The target was a bacterial ANTAR domain-containing protein, or possibly one domain of it. The site was mostly helical, with a few loop residues, and the binder was an antibody Fv. All structures and outcomes here were computed, so they are plausible but untested predictions.

Target sequence: AALLEFTAVAARAVTLSVKLQAQSEKSADLAAALESRTAIDLAAGVIMAQTGCNQEQAVDILVKASNNRNEKLRDVALSVLERFNGTTPATHFDTPS

Starting Fv: VH: QVQLQQSGAELVRAGSSVKMSCKASGYSFTVNDINWVKQRPGQGLEWIGYIYPEDGDTSYNEKFKGKTTLTVDRSSSTAYMQLRSLTSEDAAVYFCARLIGIAKDDYIVFMDSWGQGTTLTVSS VL: DIQMTQTTSSLSASLGDRVTISCRASQDISDDLNWYQQKPDGTVKLLIYYASFLQSGVPSRFSGSGSGTDYSLTISNLEHEDIATYFCQQTYSLPFTFGGGTKLEIK

In silico complex, binder last:
């Protein structure tokens, strides 16, 4: 009786652990997708401030650069943000690159 | 409102040196490279090099290495170019220009603001 | 070094015309090409960056096109203020290099 109850508790713990891992992986995928969109929007804003162009033009620059370098749009955007961070002091809320 | 104000025309003897200036205003001086460009009379433009005012880092066209030295004074927002051992081949108009870089590692770059130029005449 | 060639050194056109100035690179420069205008008084300004993007404050009658090794600046509806010399510049690799320039005159 005690041994059977212990094995049933252990099986539930393993099942819960597998479900939590799957939920954690999905949450990481959503966070990565959101960070990618945020990086592109922020990079477009930096380009707008540097050049005086509008958002459509800033996005066109990023897309053209992505195609020309055969790089993902996110990585081009991060390169823009990395240069921007290199020219301004870091705040106590550092943005991951 | 971005302005690059260059020092006045120079008449200098062959064999000597000259130092010309480029004073920046209307933006944060340390955040962009300052480039220098040579234009001989009736000829095209030659890139000399650039300097990053934040740390003084330089890059030179090999043709001008040994001839030129680029420096900055951050406290006065001024870039300098010195030319040494002057010859008649150095007689030209020299421009400074601010380089805009959109992404890290200097791809997508362009010279958005130019100084008015400094004319150098070399006498024998 | 990347050579930039503007085969037309001088161009004459009438007010209101459309002109095209060509620039060829000695290798593919992946749109890392800028256009500059030098007025007769010697002042220089940026017109076009990254092959086709118009600098703020430049009239929309200026446009840039091309890719790879072949690039063009087009000026529509020519005006007197367009009397200048036009230079292309590559920024794909150091040293940056310029075309020889195309002088535009209004007849």
């Amino acid at each position: 009786a005690a041994l059977l109850e212990f094995t049933a508790v252990a099986a539930r713990a393993v099942t819960l652990s597998v479900k939590l891992q799957a939920q954690s992986e999905k949450s990481a995928d959503l966070a990565a997708a959101l960070e990618s969109r945020t990086a592109i929007d922020l990079a477009a804003g930096v380009i707008m401030a540097q050049t005086g162009c509008n958002q459509e033009q800033a996005v066109d620059i990023l897309v053209k650069a992505s195609n020309n370098r055969n790089e993902k749009l996110r990585d081009v955007a991060l390169s823009v943000l990395e240069r921007f961070n290199g020219t301004t002091p870091a705040t106590h809320f550092d943005t991951p690159s | 409102q971005v302005q690059l104000q260059q020092s006045g025309a120079e008449l200098v003897r062959a064999g000597s040196s000259v130092k010309m200036s480029c004073k920046a205003s209307g933006y944060s001086f340390t955040v962009n490279d300052i480039n220098w460009v040579k234009q001989r009379p009736g000829q095209g433009l030659e890139w000399i090099g650039y300097i990053y005012p934040e740390d003084g880092d330089t890059s030179y066209n090999e043709k001008f290495k040994g001839k030129t030295t680029l420096t900055v004074d951050r406290s006065s927002s001024t870039a300098y170019m010195q030319l040494r051992s002057l010859t008649s081949e150095d007689a030209a108009v020299y421009f400074c220009a601010r380089l805009i870089g959109i992404a890290k590692d200097d791809y997508i770059v362009f010279m958005d603001s130019w100084g008015q130029g400094t004319t150098l005449t070399v006498s024998s | 070094d990347i050579q930039m060639t503007q085969t037309t050194s001088s161009l004459s056109a009438s007010l209101g015309d459309r002109v095209t100035i060509s620039c060829r690179a000695s290798q593919d420069i992946s749109d890392d090409l800028n256009w500059y205008q030098q007025k007769p008084d010697g002042t220089v300004k940026l017109l076009i960056y990254y092959a086709s993007f118009l600098q703020s404050g430049v009239p929309s009658r200026f446009s840039g096109s091309g890719s790879g090794t072949d690039y063009s600046l087009t000026i529509s509806n020519l005006e007197h203020e367009d009397i200048a010399t036009y230079f292309c510049q590559q920024t794909y690799s150091l040293p940056f290099t310029f075309g020889g320039g195309t002088k535009l005159e209004i007849k």

Numbering runs sequentially along each chain, and residues without a heavy-chain or light-chain label belong to the target. Each step was made on, and compared with, the best design so far, the incumbent.

## Step 1: CDR-H3 and the light chain

Heavy-chain Ile102Met and Tyr107Ser replaced CDR-H3 residues resting on Ile47 and Arg69, respectively. Light-chain Asp31Asn removed a carboxylate that salt-bridged Lys64 and hydrogen-bonded to Asn68, while light-chain Ser56Arg changed a residue grazing Thr51.

Predicted binding was far weaker, and the starting design stayed. No reliable pose emerged. Losing the salt bridge may have mattered, but the substitutions could not be separated.

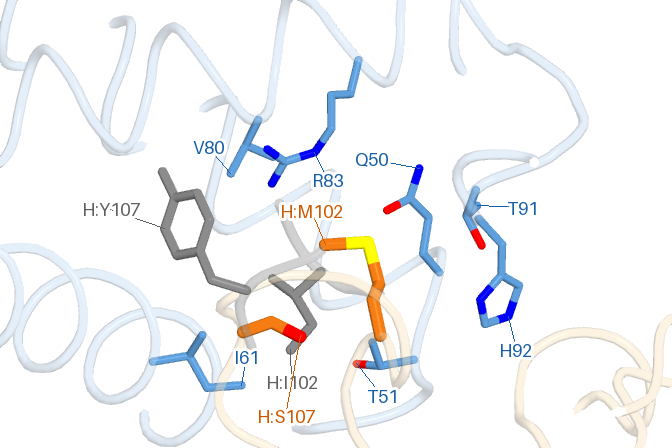
Heavy-chain Ile102Met and Tyr107Ser with target Gln50, Ile61, Val80 and Arg83, showing old side chains in gray, new in orange and target residues in blue. The close-ups each come from a single predicted structure, whose polar contacts are dashed; a bond that most other predictions lack is treated as absent in the text.

## Step 2: Light-chain position 52

Light-chain Ser52Asn altered a CDR-L2 residue that hydrogen-bonded to Lys64.

The variant was predicted to bind better and became the incumbent. The amide made the same hydrogen bond as the hydroxyl had, so the contacts did not explain the gain.

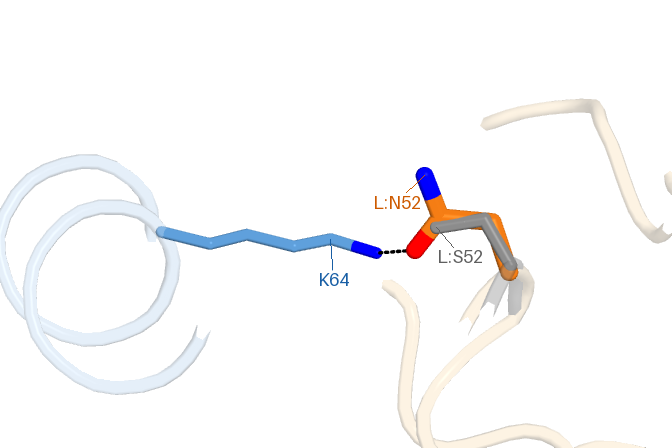
Light-chain Ser52Asn beside target Lys64.

## Step 3: CDR-L1 and CDR-L2

Light-chain Asp31His, Tyr50Gln, Phe53Tyr and Gln55Leu came together. Besides the aspartate paired with Lys64, they replaced a tyrosine that lay against Lys64 and Ala65 and hydrogen-bonded to Asn68, a phenylalanine covering Asp60, Ile61 and Lys64, and a glutamine skimming Thr51.

The set was predicted to be strongly deleterious and was dropped. The model could not place it confidently, perhaps because charge pairing and aromatic packing around Lys64 were disturbed at once.

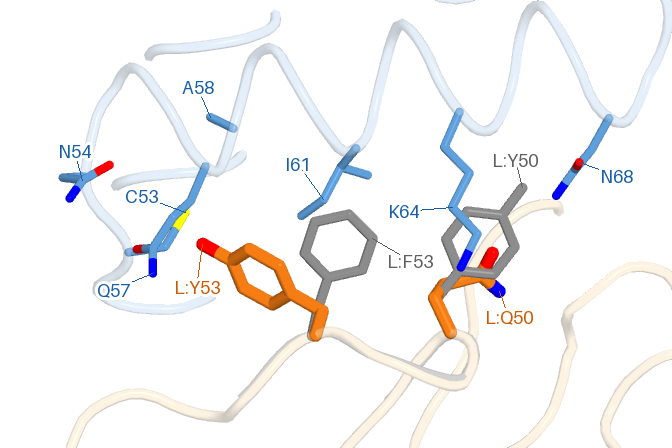
Light-chain Phe53Tyr and Tyr50Gln, overlaid on the earlier pose, with target Ile61, Lys64 and Asn68.

## Step 4: Light-chain position 53

Light-chain Phe53Leu alone exchanged the ring over Asp60, Ile61 and Lys64 for a branched aliphatic group.

Predicted binding became much weaker, leaving the incumbent in place. There was no dependable pose. Leucine is also hydrophobic, so this patch probably needed the ring's breadth and flatness.

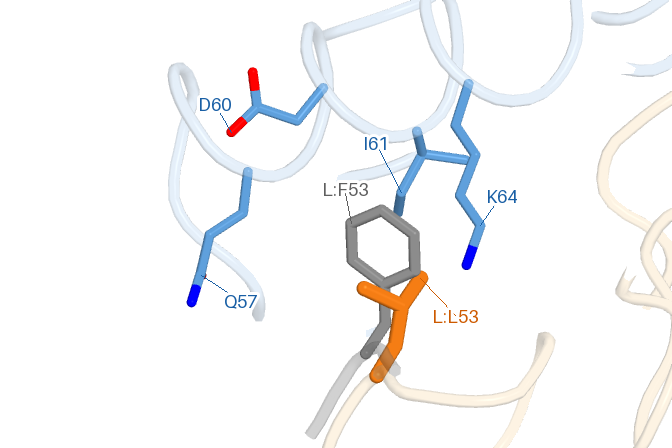
Light-chain Phe53Leu with target Gln57, Asp60, Ile61 and Lys64.

## Step 5: CDR-H2 and CDR-H3

Heavy-chain Glu54Ser, Ile102Trp, Ala103Asp and Lys104Tyr were combined. The glutamate had brushed His92, the isoleucine had met Ile47, and the alanine had sat against Ser79. The lysine had hydrogen-bonded to Ser79 through its backbone and leaned on Glu82.

This variant was predicted to bind far worse and was discarded. In a shifted pose, the tryptophan spread over Ile47, Thr51, Ile61 and Val80, the aspartate salt-bridged Arg69, and the tyrosine met Arg83. However, the backbone bonds to Ser79 vanished, as did those from heavy-chain Gly101 to Gln50 and Arg83. The new contacts apparently could not replace that anchoring.

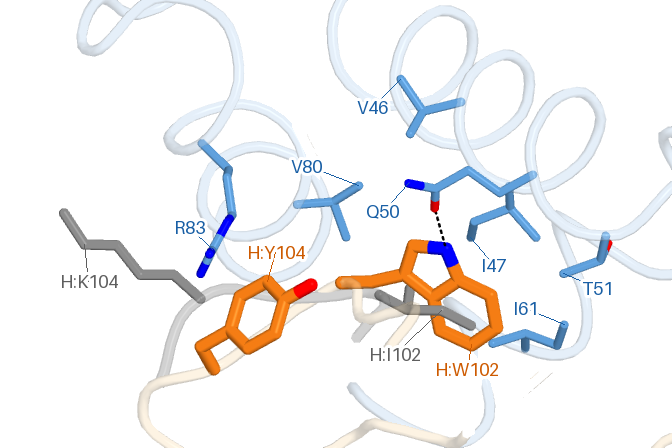
Heavy-chain Ile102Trp and Lys104Tyr with target Ile47, Thr51, Ile61, Val80 and Arg83.

## Step 6: Two aspartates and a proline

Heavy-chain Tyr52Asp and Tyr107Pro removed rings that grazed Thr87 and rested on Arg69, respectively. Light-chain Asn52Asp charged a hydrogen-bond partner of Lys64.

The modelled interaction got much weaker, and nothing was kept. The new light-chain aspartate salt-bridged Lys64, but the pose moved and the proline landed on Ile61 and Val80. Heavy-chain Gly101 lost its backbone bonds and heavy-chain Ile102 left Ile47, suggesting a costly displacement of CDR-H3.

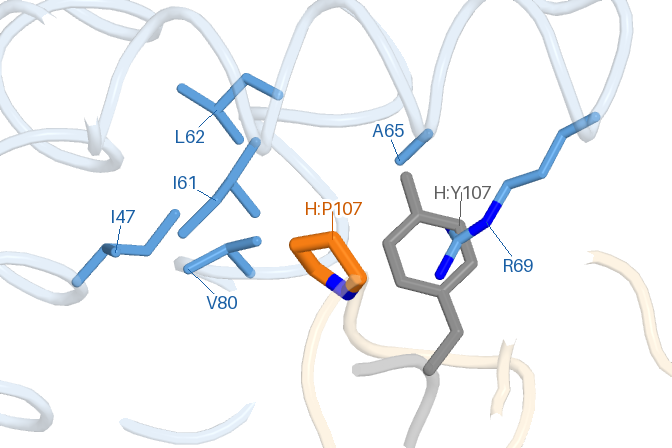
Heavy-chain Tyr107Pro, with the old binder overlaid on the new pose, near target Ile61, Arg69 and Val80.

## Step 7: CDR-H3 and a framework tyrosine

Heavy-chain Gly101Asn and Ala103Gln enlarged the residue bonded to Gln50 and Arg83 and the one against Ser79. Light-chain Ser30His changed a marginal neighbour of Asn68, and light-chain Tyr49Leu removed a framework ring lying on Thr51 and Ile61.

Predicted binding was far weaker, so the incumbent stood. The pose shifted: the asparagine held Arg83 but not Gln50, the glutamine met Val80, and the leucine scarcely reached Ile61. Heavy-chain Lys104 also lost a backbone bond to Ser79. Poorer anchoring and thinner packing may both have contributed.

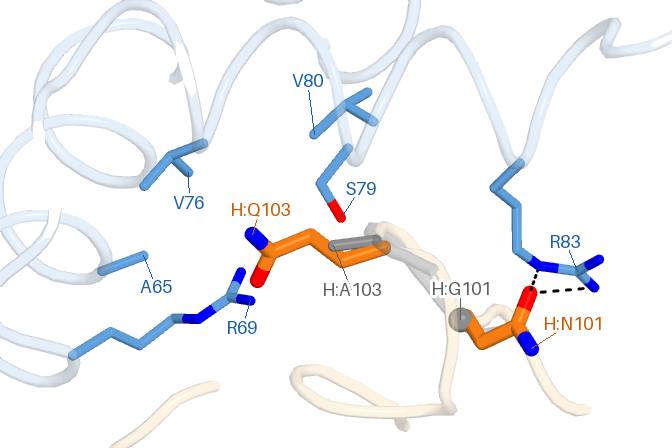
Heavy-chain Ala103Gln and Gly101Asn with target Arg69, Ser79, Val80 and Arg83.

## Step 8: CDR-H3 and CDR-L3

Heavy-chain Gly101Gln, Ala103Gly and Tyr107Pro revisited the residues contacting Gln50 and Arg83, Ser79, and Arg69, respectively. Light-chain Leu94Asn changed a position with no steady target contact.

The modelled interaction got stronger, and all four were carried forward. The glutamine kept the backbone bond to Gln50 and lay against Arg83, while the glycine and proline touched the target only lightly. Unchanged heavy-chain Asp106 now gripped Arg69 through a salt bridge, packing and a backbone bond. Glycine permits unusual backbone angles and proline restricts them, so a reshaped loop was a plausible cause, though no substitution was isolated.

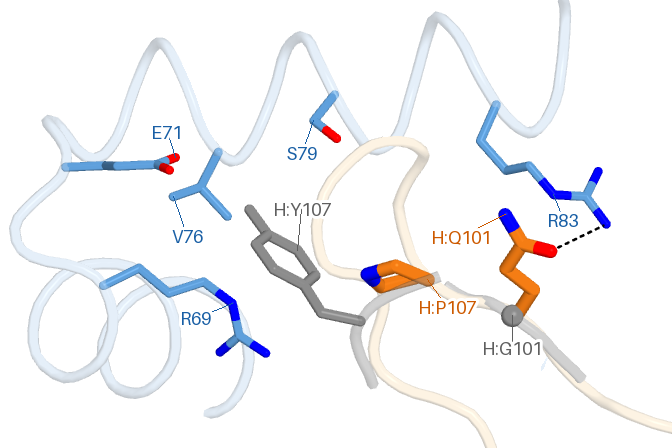
Heavy-chain Gly101Gln and Tyr107Pro with target Arg69, Ser79 and Arg83.

## Step 9: Heavy-chain position 104

Heavy-chain Lys104Ala shortened a residue whose side chain lay along Glu82 and Arg83 and whose backbone bonded to Ser79.

It was predicted to be neutral, and the lysine stayed. The backbone bonds survived, suggesting that they mattered more than the side chain. Heavy-chain Asp106 lost its salt bridge to Arg69, perhaps offset by a new backbone bond to that arginine from heavy-chain Asp105.

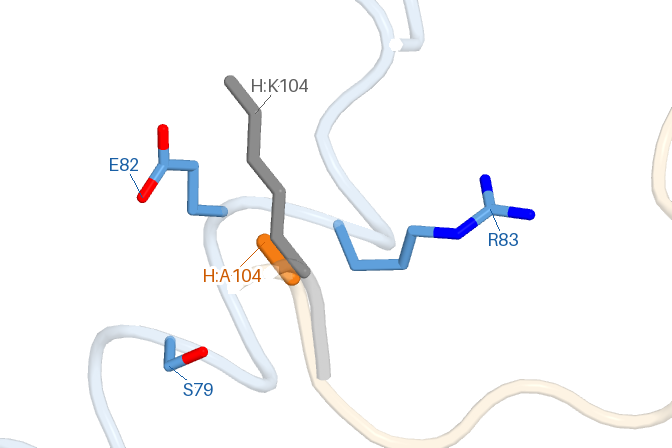
Heavy-chain Lys104Ala, with the old binder overlaid on the new pose, beside target Ser79, Glu82 and Arg83.

## Step 10: Three tyrosines and a glycine

Heavy-chain Tyr52Asn and Gly103Asp altered residues lightly touching Arg83 and, for the glycine, Ser79 and Val80. Light-chain Tyr49Leu and Tyr50Asp removed the rings on Ile61 and on Lys64 and Ala65.

The combination was predicted to bind much worse and was set aside. With no trustworthy pose to inspect, lost aromatic packing was only one possible explanation.

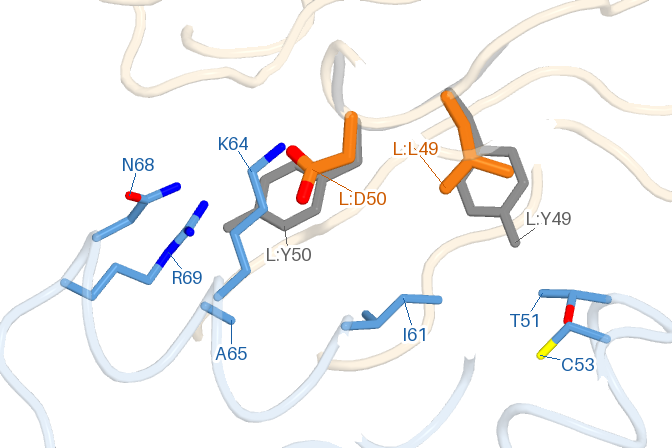
Light-chain Tyr50Asp and Tyr49Leu, overlaid on the earlier pose, with target Ile61, Lys64, Ala65 and Asn68.

## Step 11: An amide to an acid

Light-chain Asn52Asp, now on its own, changed the residue hydrogen-bonded to Lys64.

Predicted binding was essentially unchanged, and the asparagine remained. A salt bridge formed, but such pairs often gain little because both charges must shed water.

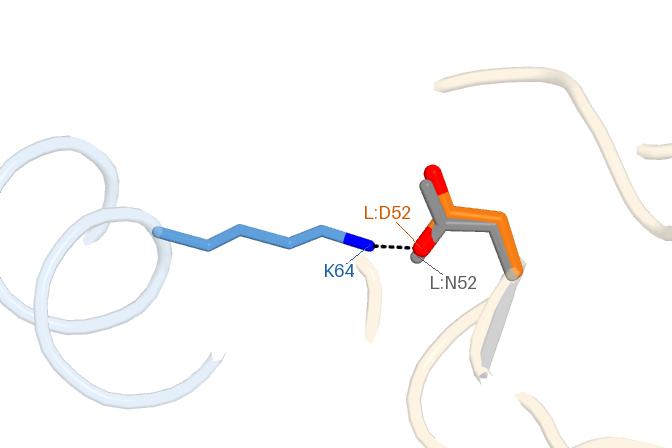
Light-chain Asn52Asp, with the old binder overlaid on the new pose, beside target Lys64.

## Step 12: CDR-L2 and CDR-L3

Light-chain Asn52Asp, at the Lys64 contact, was joined by light-chain Tyr92Gly and Asn94Leu, at positions that did not steadily touch the target.

Together they were predicted to be neutral and were not adopted. The salt bridge reappeared, and heavy-chain Asp106 lost its packing on Arg69. Both CDR-L3 positions stayed out of contact, probably explaining their tolerance.

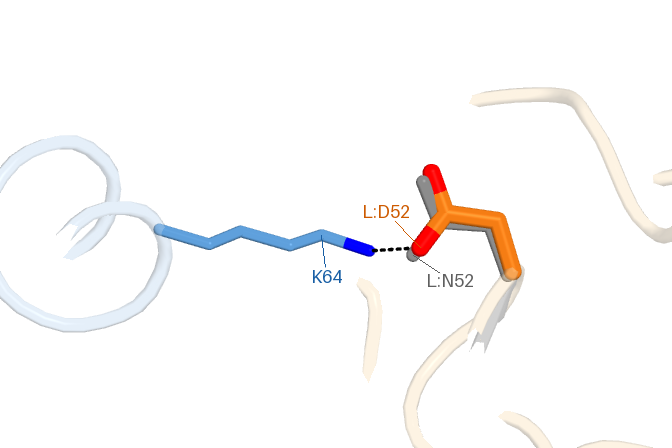
Light-chain Asn52Asp next to target Lys64, with the old binder overlaid on the new pose.

## Step 13: CDR-H1, CDR-L1 and CDR-L2

Heavy-chain Asp33Pro replaced a residue without steady target contact. Light-chain Ser30Ile changed one grazing Asn68, and light-chain Asn52Asp again changed the partner of Lys64.

Predicted binding was stronger, making this the incumbent. The isoleucine settled against Asn68, the proline brushed Arg83, and the aspartate salt-bridged Lys64. Since the aspartate alone had been neutral, the gain probably involved the isoleucine, the proline or both.

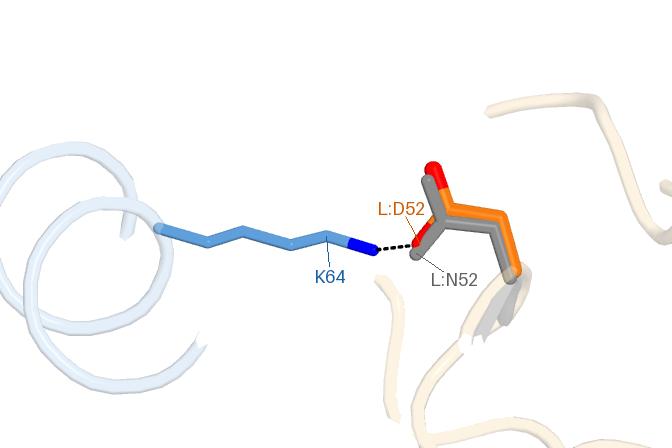
Light-chain Asn52Asp with target Lys64.

## Step 14: Light-chain position 50

Light-chain Tyr50Arg replaced the residue that lay on Lys64 and Ala65 and hydrogen-bonded to Lys64 and Asn68.

The substitution was predicted to be strongly deleterious and was rejected. No convincing pose was found. A positive charge beside Lys64 may have hurt, but variants carrying glutamine or aspartate here had also fared badly, pointing to loss of the tyrosine itself.

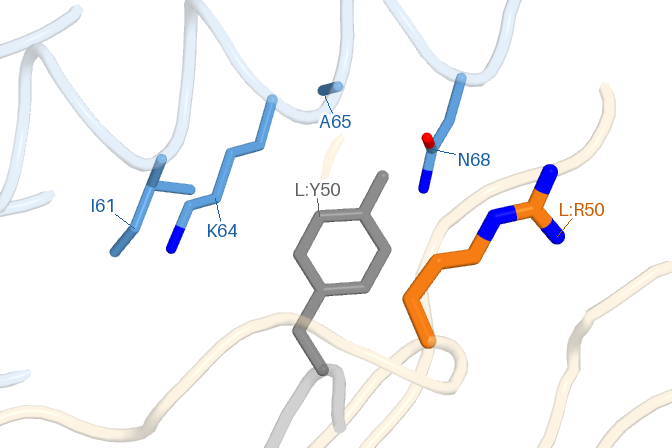
Light-chain Tyr50Arg with target Ile61, Lys64, Ala65 and Asn68.

## Step 15: Heavy-chain position 103

Heavy-chain Gly103Trp put a large ring where glycine had skimmed Ser79, Val80 and Arg83.

The modelled interaction got far weaker, and the glycine stayed. The tryptophan packed widely, including on Ile61, Leu62, Val76 and Val80, but the pose shifted. Heavy-chain Lys104 lost its backbone bonds to Ser79, and heavy-chain Gln101 its packing on Arg83. Bulk probably pushed the loop off its anchors, consistent with the poor showing of variants with aspartate or glutamine here.

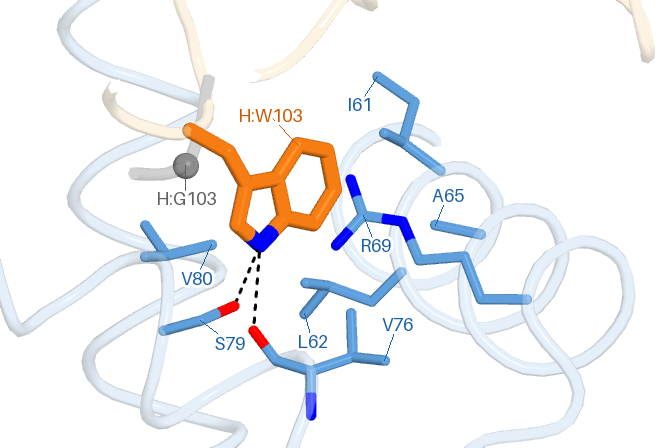
Heavy-chain Gly103Trp with target Ile61, Leu62, Val76, Ser79 and Val80.

## What the predictions favored

The best design came from step 13 and was predicted to bind far better than the start, with a confidently modelled interface. It carried heavy-chain Asp33Pro, Gly101Gln, Ala103Gly and Tyr107Pro, and light-chain Ser30Ile, Ser52Asp and Leu94Asn.

Final Fv: VH: QVQLQQSGAELVRAGSSVKMSCKASGYSFTVNPINWVKQRPGQGLEWIGYIYPEDGDTSYNEKFKGKTTLTVDRSSSTAYMQLRSLTSEDAAVYFCARLIQIGKDDPIVFMDSWGQGTTLTVSS VL: DIQMTQTTSSLSASLGDRVTISCRASQDIIDDLNWYQQKPDGTVKLLIYYADFLQSGVPSRFSGSGSGTDYSLTISNLEHEDIATYFCQQTYSNPFTFGGGTKLEIK

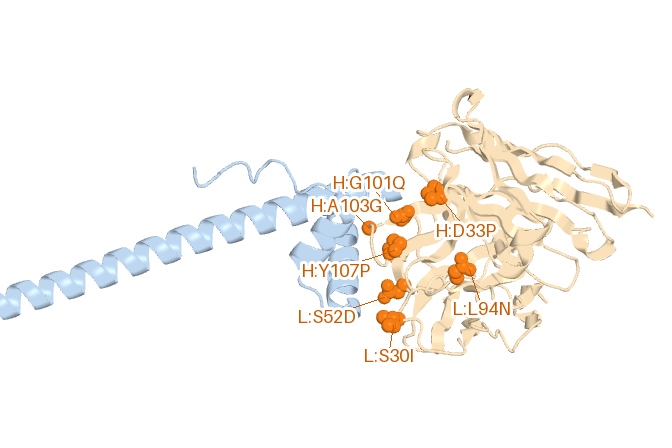
The final complex, with the target pale blue, the binder pale orange and side chains that differ from the start as orange spheres.

Around target Ile61, Lys64 and Asn68, the predictions favored aromatic packing bordered by polar partners. Light-chain Tyr50 and Phe53 had the clearest support, from single substitutions. Light-chain Tyr49, Asp31 and Ile30 also suited this face, though none was tested alone, and either asparagine or aspartate served at light-chain position 52.

For CDR-H3, the predictions favored backbone bonds from heavy-chain Gln101 to Gln50 and Arg83, and from heavy-chain position 104 to Ser79, where lysine and alanine both served. The best loop also placed heavy-chain Ile102 on Ile47, kept heavy-chain position 103 small, and paired heavy-chain Asp106 with Arg69. The changes to avoid were stripping the CDR-L2 rings and adding bulk that moved CDR-H3 off its backbone bonds, however much new contact it made.